# Editing a nanobody against a Chloroflexota peptidyl-prolyl isomerase

The starting design is a 113-residue nanobody (VHH) modelled against a peptidyl-prolyl cis-trans isomerase from a Chloroflexota bacterium. All structures and outcomes here come from computation, and none has been measured in an experiment.

Target sequence: MDQDKAATVELDNGGSFTFTLHADKAPRTVDNFIAKATSGFYDGLSFHRVVPGFVAQGGDPKGTGTGGGSQPTELNDLPFDKGAVGVARGGDISVSNDAQWFVCTGDAPHLDGKYTNFGTITAGQDVVDRITVGTRIKSIGVA

Starting design: DVQLQASGGGSVQAGGSLRLSCVASQNITSFDTLGWYRQVPGSQRERVALIYEGEAEYAGSVEGRFTISRDNAKNSIYLQMNNLKPEDSAVYYCRAKGLRPYWGQGTQVTVSS

This is the structural model for those sequences.
């Protein structure tokens, strides 16, 4: 059985964090994320929305919250505990953003079963908890 | 090793236009992403435009004013910059990434009000 891959995000502020990619729970989302990460799609993009105690959200090529394309939402039974990694979406639960993602900086059970959950932080939660608006991604490695 | 040569920078008044060019020493069809980044001294390098899977993406601050394009036959990447503003003043770097990233040396753009 293949092990789940992990993403390591290096920030321009010198910090980094790592999360497991849940390919068995959100296979299309994980494949899209890996393709974008390894191609350099996220390099130089910022966390444009940070809500303390809730989420740090980034990955928007525009940096405004209005960018990115669409992908199918992949609902699953993973909870949105602190450290969960999910996909941004608008009002249509069946359609998620294909570029924008967020990391929970607090428990967010109101998201359970309503957003694609595709990752869990395994290292660097303290780095994520200190992300501010405008913090930039230097690179994302997948191993 | 891939070399990228950026050119086309200069000084222009606000509202003016410039076209940046970046010539690669190898076939640019082998890269996953092609992009333009900019940096003001003392600040982090930000991305302004990217080509990924044949589609262009732009920072919101330049959308509608800048156009990234490529000419595979000339191994070249371009950035057409219209309606320039003083806040667009920066050193602009082209980038091509496959397994690893390659950067151009940069070209200065200065927009006066």
């Amino acid at each position: 059985m293949d092990q789940d891959k992990a993403a390591t995000v290096e920030l321009d502020n010198g910090g980094s964090f790592t999360f497991t990619l849940h390919a068995d729970k959100a296979p299309r989302t994980v494949d899209n994320f890996i393709a974008k990460a390894t191609s350099g799609f996220y390099d130089g993009l910022s966390f444009h929305r940070v809500v303390p105690g809730f989420v740090a959200q980034g990955g928007d090529p525009k940096g405004t919250g209005t960018g990115g394309g669409s992908q199918p939402t992949e609902l699953n039974d993973l909870p949105f505990d602190k450290g969960a990694v999910g996909v941004a979406r608008g009002g249509d639960i069946s359609v998620s953003n294909d570029a924008q993602w967020f990391v929970c900086t607090g428990d967010a059970p109101h998201l359970d079963g309503k957003y694609t959950n595709f990752g869990t932080i395994t290292a660097g939660q303290d780095v994520v908890d200190r992300i501010t608006v405008g913090t930039r991604i230097k690179s994302i490695g997948v191993a | 090793d891939v070399q990228l040569q950026a050119s086309g920078g200069g000084s222009v008044q606000a509202g003016g236009s410039l076209r940046l060019s970046c010539v690669a020493s190898q076939n640019i069809t082998s890269f996953d992403t092609l992009g333009w980044y900019r940096q003001v001294p003392g600040s982090q390098r930000e991305r302004v435009a990217l080509i990924y899977e044949g589609e262009a993406e732009y920072a919101g601050s330049v959308e509608g004013r800048f156009t990234i394009s490529r000419d595979n036959a000339k191994n070249s990447i371009y950035l057409q910059m219209n309606n320039l503003k003083p806040e667009d003043s920066a050193v602009y770097y082209c980038r091509a990434k496959g397994l690893r990233p390659y950067w151009g040396q940069g070209t200065q753009v200065t927009v006066s009000s």

Numbering runs sequentially along each chain, not by an antibody scheme.

The binder sits across the end of a target helix (K36, T38, S39), the loop that follows (G40 to D43) and a second loop (P61, K62). From CDR1, D32 and T33 meet target S39. In CDR2, L50 and Y52 lie against target F41, and E57 against target P61. In CDR3, R95 forms a salt bridge with target D43, and K97 hydrogen-bonds to the backbone of target T38.

The framework also takes part. Binder Y37, R47 and G60 hydrogen-bond to the target backbone at D43, F41 and K62, respectively, while binder E46 and E63 form salt bridges with target R136 and K62. This design is the current lead at the outset.

## 1. Y52T+E57D

Both edits shorten CDR2 side chains: Y52 rests on target K36, S39 and F41, and E57 on target P61. Predicted affinity is far lower than for the starting design. The mutant cannot be placed reliably, so its contacts are unknown. Losing the aromatic ring is a plausible cause, though this pair does not separate the edits.

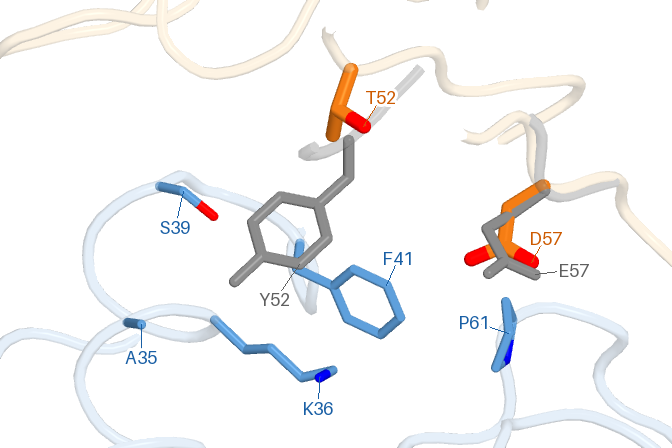
Y52T+E57D laid onto the earlier pose near target K36, S39, F41 and P61, with old side chains gray, new ones orange and target residues blue. In every panel, a dashed line is a polar contact in that particular model; the text goes by what most predictions agree on, which may be fewer bonds.

## 2. D32Y

In CDR1, D32 touches target S39 and is exchanged for a bulky, neutral tyrosine. Predicted affinity decreases sharply. No dependable binding geometry emerges, so contacts cannot explain why tyrosine fares badly in this background.

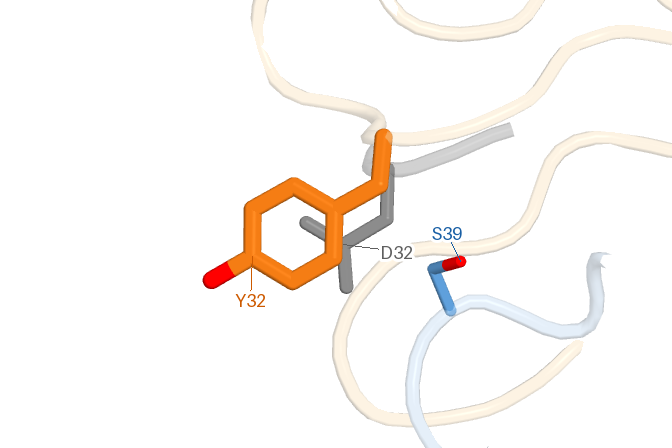
D32Y beside target S39.

## 3. T33Q

Binder T33 sits against target S39 and hydrogen-bonds to its backbone. With glutamine here, predicted affinity is much lower. The mutant's position on the target is uncertain, but a longer side chain probably cannot reproduce threonine's close-range bond.

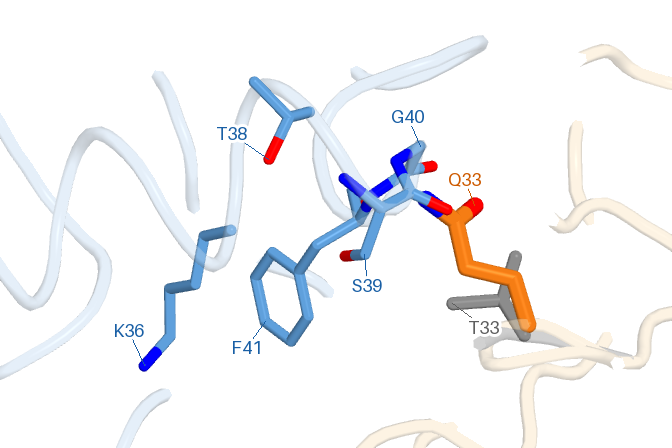
T33Q overlaid on the earlier pose, with target K36, T38, S39, G40 and F41.

## 4. E57Y

Tyrosine replaces CDR2 E57, which leans on target P61. Predicted affinity increases, and this mutant becomes the current lead.

Y57 keeps the P61 contact and also reaches target F41. Elsewhere, binder R47 now touches target G44, and binder R95 gains a hydrogen bond to the backbone of target G40. An aromatic ring likely suits the nonpolar phenylalanine and proline better than a carboxylate, which is costly to remove from water.

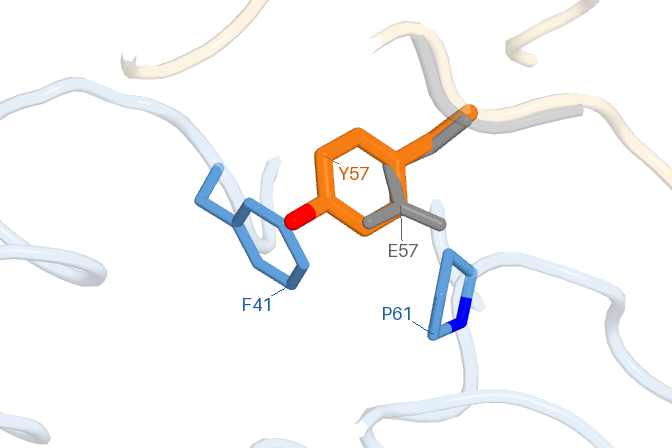
E57Y with target F41 and P61.

## 5. Y57R+A59G

Binder Y57 spans target F41 and P61, while A59, also in CDR2, only grazes target P61 and K62. Changing them to arginine and glycine leaves predicted affinity far lower than the current lead's. There is no trustworthy model of the complex. A charge beside the nonpolar rings, a more flexible backbone, or both could be responsible.

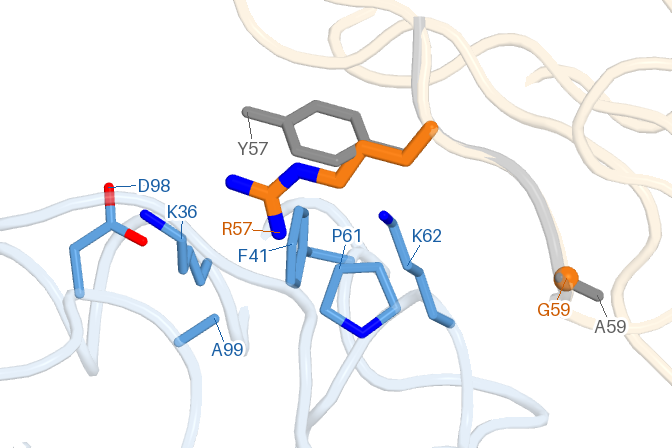
Y57R+A59G superimposed on the earlier pose, near target residues including F41, P61 and K62.

## 6. Y52T

This time threonine replaces binder Y52 with no accompanying edit, at a site touching target K36, S39 and F41. The result is a large decrease in predicted affinity. T52 makes no consistent contact with the target, and binder R95 loses its bond to target G40. Threonine appears too short to cover the surface where the helix meets the loop, which may also account for mutant 1.

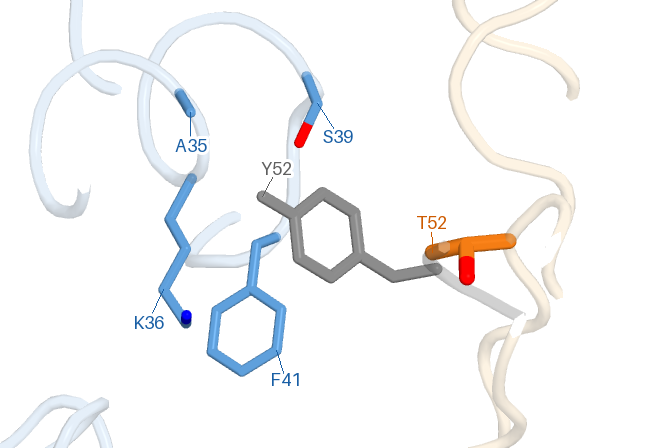
Y52T with target A35, K36, S39 and F41.

## 7. Y57F+R95F

Phenylalanine goes in at two binder positions. Y57 contacts target F41 and P61, and R95 pairs with target D43 while bonding to the G40 backbone. Predicted affinity decreases steeply, and the mutant's placement is unresolved. Giving up a salt bridge is chemically more drastic than removing a hydroxyl, so R95F is the likelier cause, although neither edit is tested alone.

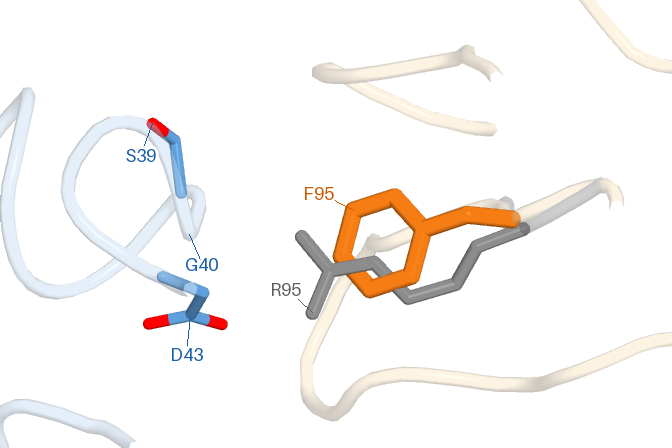
R95F laid onto the earlier pose, with target S39, G40 and D43.

## 8. D32K+K97S

One edit reverses the charge of binder D32, next to target S39. The other shortens CDR3 K97, which bonds to the backbone of target T38 and lies along S39 and G40. Predicted affinity is much lower, with no reliable complex to inspect. Serine probably cannot reach the end of the helix, where exposed carbonyls tend to welcome a positive group, but D32K may contribute too.

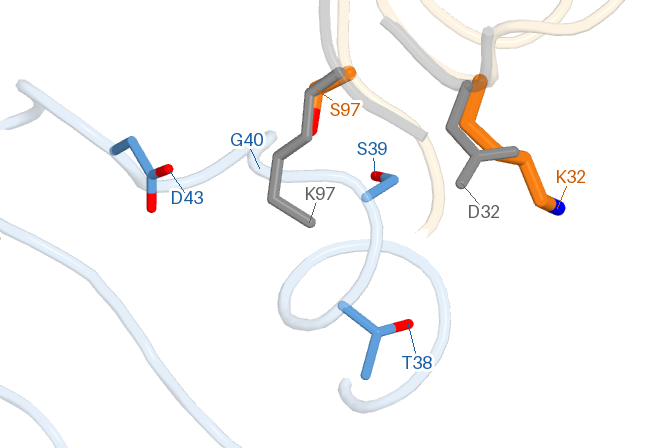
D32K+K97S near target T38, S39, G40 and D43.

## 9. D32Y+P101A

Binder D32, in contact with target S39, becomes tyrosine, and CDR3 P101, which has no lasting target contact, becomes alanine. Predicted affinity is higher, and both edits join E57Y in the current lead.

Y32 still rests on target S39, A101 makes no regular contact, and binder R95 loses its bond to target G40. These contacts do not explain the gain. Since D32Y alone does badly in the starting design, its effect seems to depend on context. Removing the proline may let CDR3 adjust, or Y57 may steady the complex enough to accommodate Y32. Neither new edit can be credited separately.

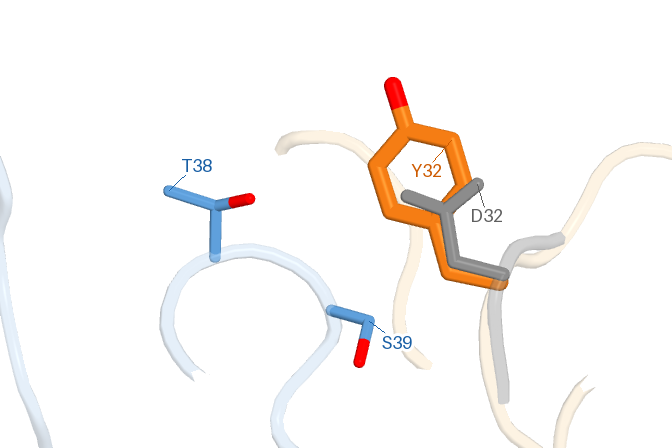
D32Y with target T38 and S39.

## 10. G98P

CDR3 G98, which just brushes target T38, is changed to proline. Predicted affinity decreases greatly. P98 holds no persistent target contact, and its neighbour K97 trades the backbone bond at target T38 for a salt bridge with target D43. Proline's restricted backbone probably reshapes the loop, and the new charge pair apparently does not compensate.

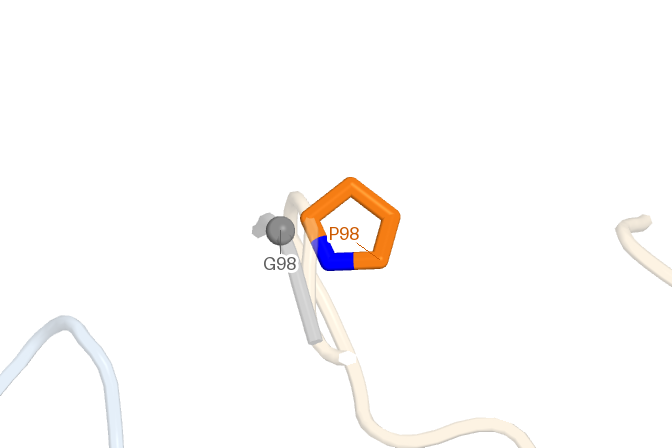
G98P, with no target residue close enough to be drawn.

## 11. Y32D+Y57E

Binder Y32, on target S39, and Y57, on target F41 and P61, revert to their original acidic residues. Against the current lead, predicted affinity is far lower, and the binding arrangement is uncertain. Only P101A now differs from the start, so that edit cannot sustain the gains by itself. Losing the ring at 57 likely matters, in line with mutant 4.

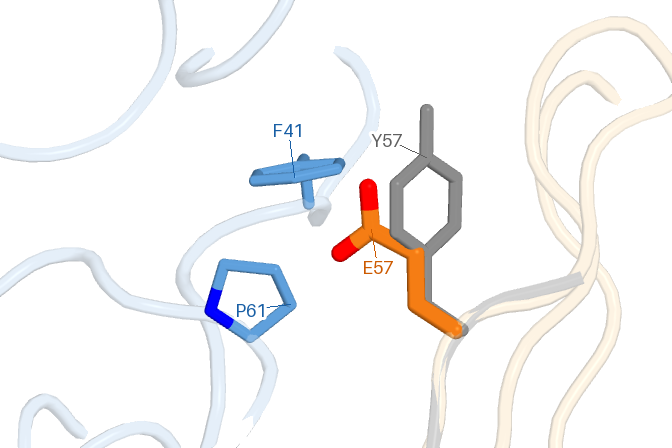
Y57E overlaid on the earlier pose beside target F41 and P61.

## 12. T33N+L50P

Asparagine replaces binder T33, the partner of the target S39 backbone, and proline replaces L50, which lies against target F41. Predicted affinity decreases by a wide margin. The model gives no credible placement. Proline could disturb the strand leading into CDR2, and asparagine may miss threonine's bonding geometry.

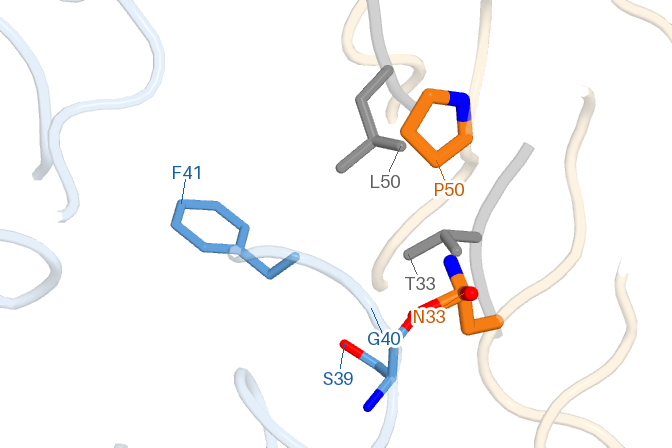
T33N+L50P with target S39, G40 and F41.

## 13. Y52R+Y57F

Both CDR2 tyrosines change: Y52 covers target K36, S39 and F41, and Y57 covers target F41 and P61. The mutant has much lower predicted affinity and no well-defined position. Arginine removes an aromatic ring and would bring positive charge near target K36, a plausible penalty. A role for the Y57 hydroxyl cannot be excluded, as both mutants carrying Y57F fare poorly.

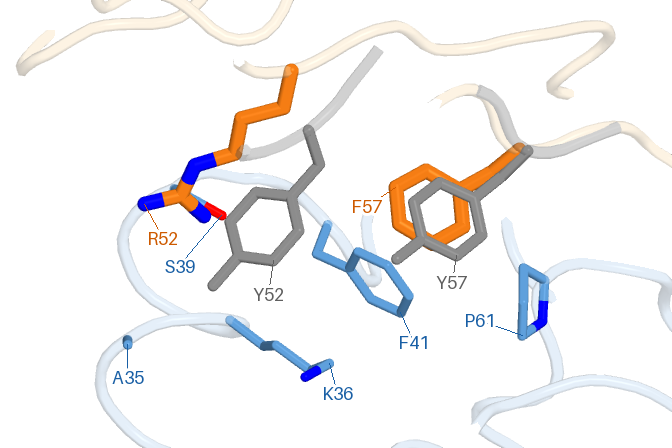
Y52R+Y57F superimposed on the earlier pose, with target A35, K36, S39, F41 and P61.

## 14. L50I+G98S

Binder L50, against target F41, becomes its isomer isoleucine, and G98, at the edge of target T38, becomes serine. Predicted affinity is far lower. I50 still meets F41 and S98 still skims T38, so the contacts leave the drop unexplained. Position 50 may be sensitive to branching, or the loop may need glycine's flexibility, as mutant 10 suggests.

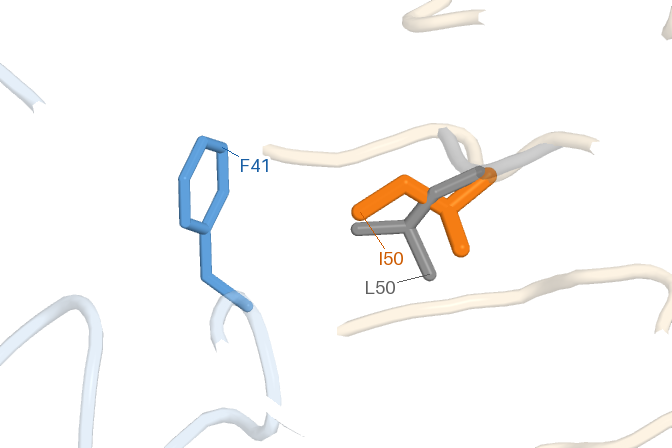
L50I against target F41.

## 15. T33I

Binder T33 touches target S39 and bonds to its backbone; isoleucine has similar branching but no hydroxyl. Predicted affinity decreases sharply. I33 makes only glancing contact with target S39 and G40, and the hydrogen bond is gone. Binder E46 and R47 also lose their close packing against target R136 and G44, respectively. Together with the glutamine and asparagine mutants, this suggests that the site needs a compact hydroxyl-bearing side chain.

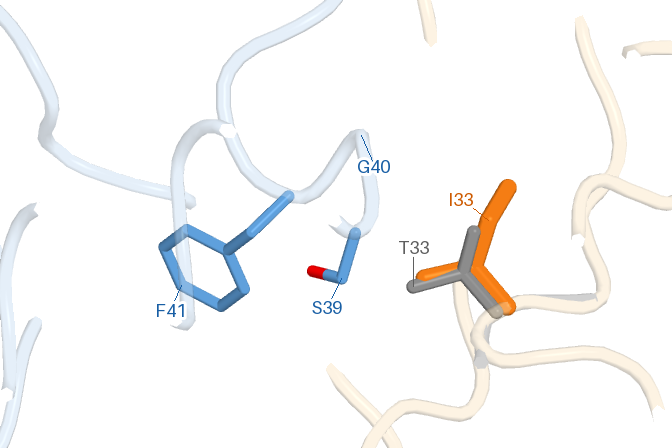
T33I near target S39, G40 and F41.

## The final design

The best design overall is mutant 9, which carries D32Y+E57Y+P101A. Its predicted affinity is far higher than the starting design's, and its interface is modelled with confidence.

Final sequence: DVQLQASGGGSVQAGGSLRLSCVASQNITSFYTLGWYRQVPGSQRERVALIYEGEAYYAGSVEGRFTISRDNAKNSIYLQMNNLKPEDSAVYYCRAKGLRAYWGQGTQVTVSS

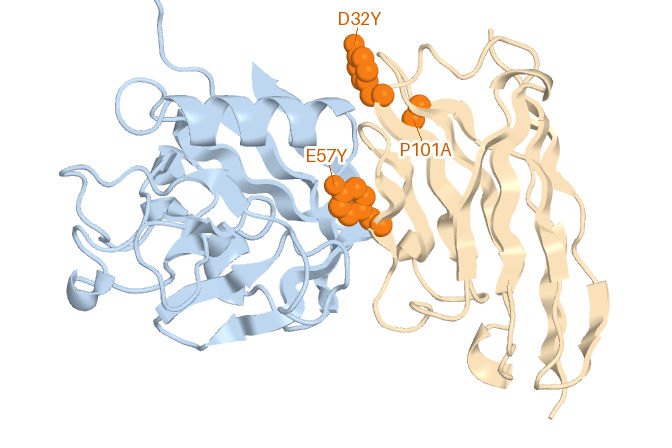
The whole final complex, with the target pale blue, the binder pale orange and the side chains changed from the start as orange spheres.

## What this target wants from a binder

The predictions favor aromatic and nonpolar cover around target F41 and P61, supplied by binder L50, Y52 and Y57. Single edits support both tyrosines. At the end of the target helix, they favor hydrogen bonds to the backbone from a compact T33 and a long K97, with flexible G98 alongside. Y32 is favored only in the company of Y57 and A101.

Complementary charges surround this core: binder R95 with target D43, E46 with target R136, and E63 with target K62. Binder Q44, R47 and G60 add bonds to the target backbone. The framework contacts are untested, and R95 and K97 are edited only in pairs with other positions, so their individual worth is less certain.

The predictions argue against shrinking Y52, placing charge at 57, enlarging T33, or putting proline at 98.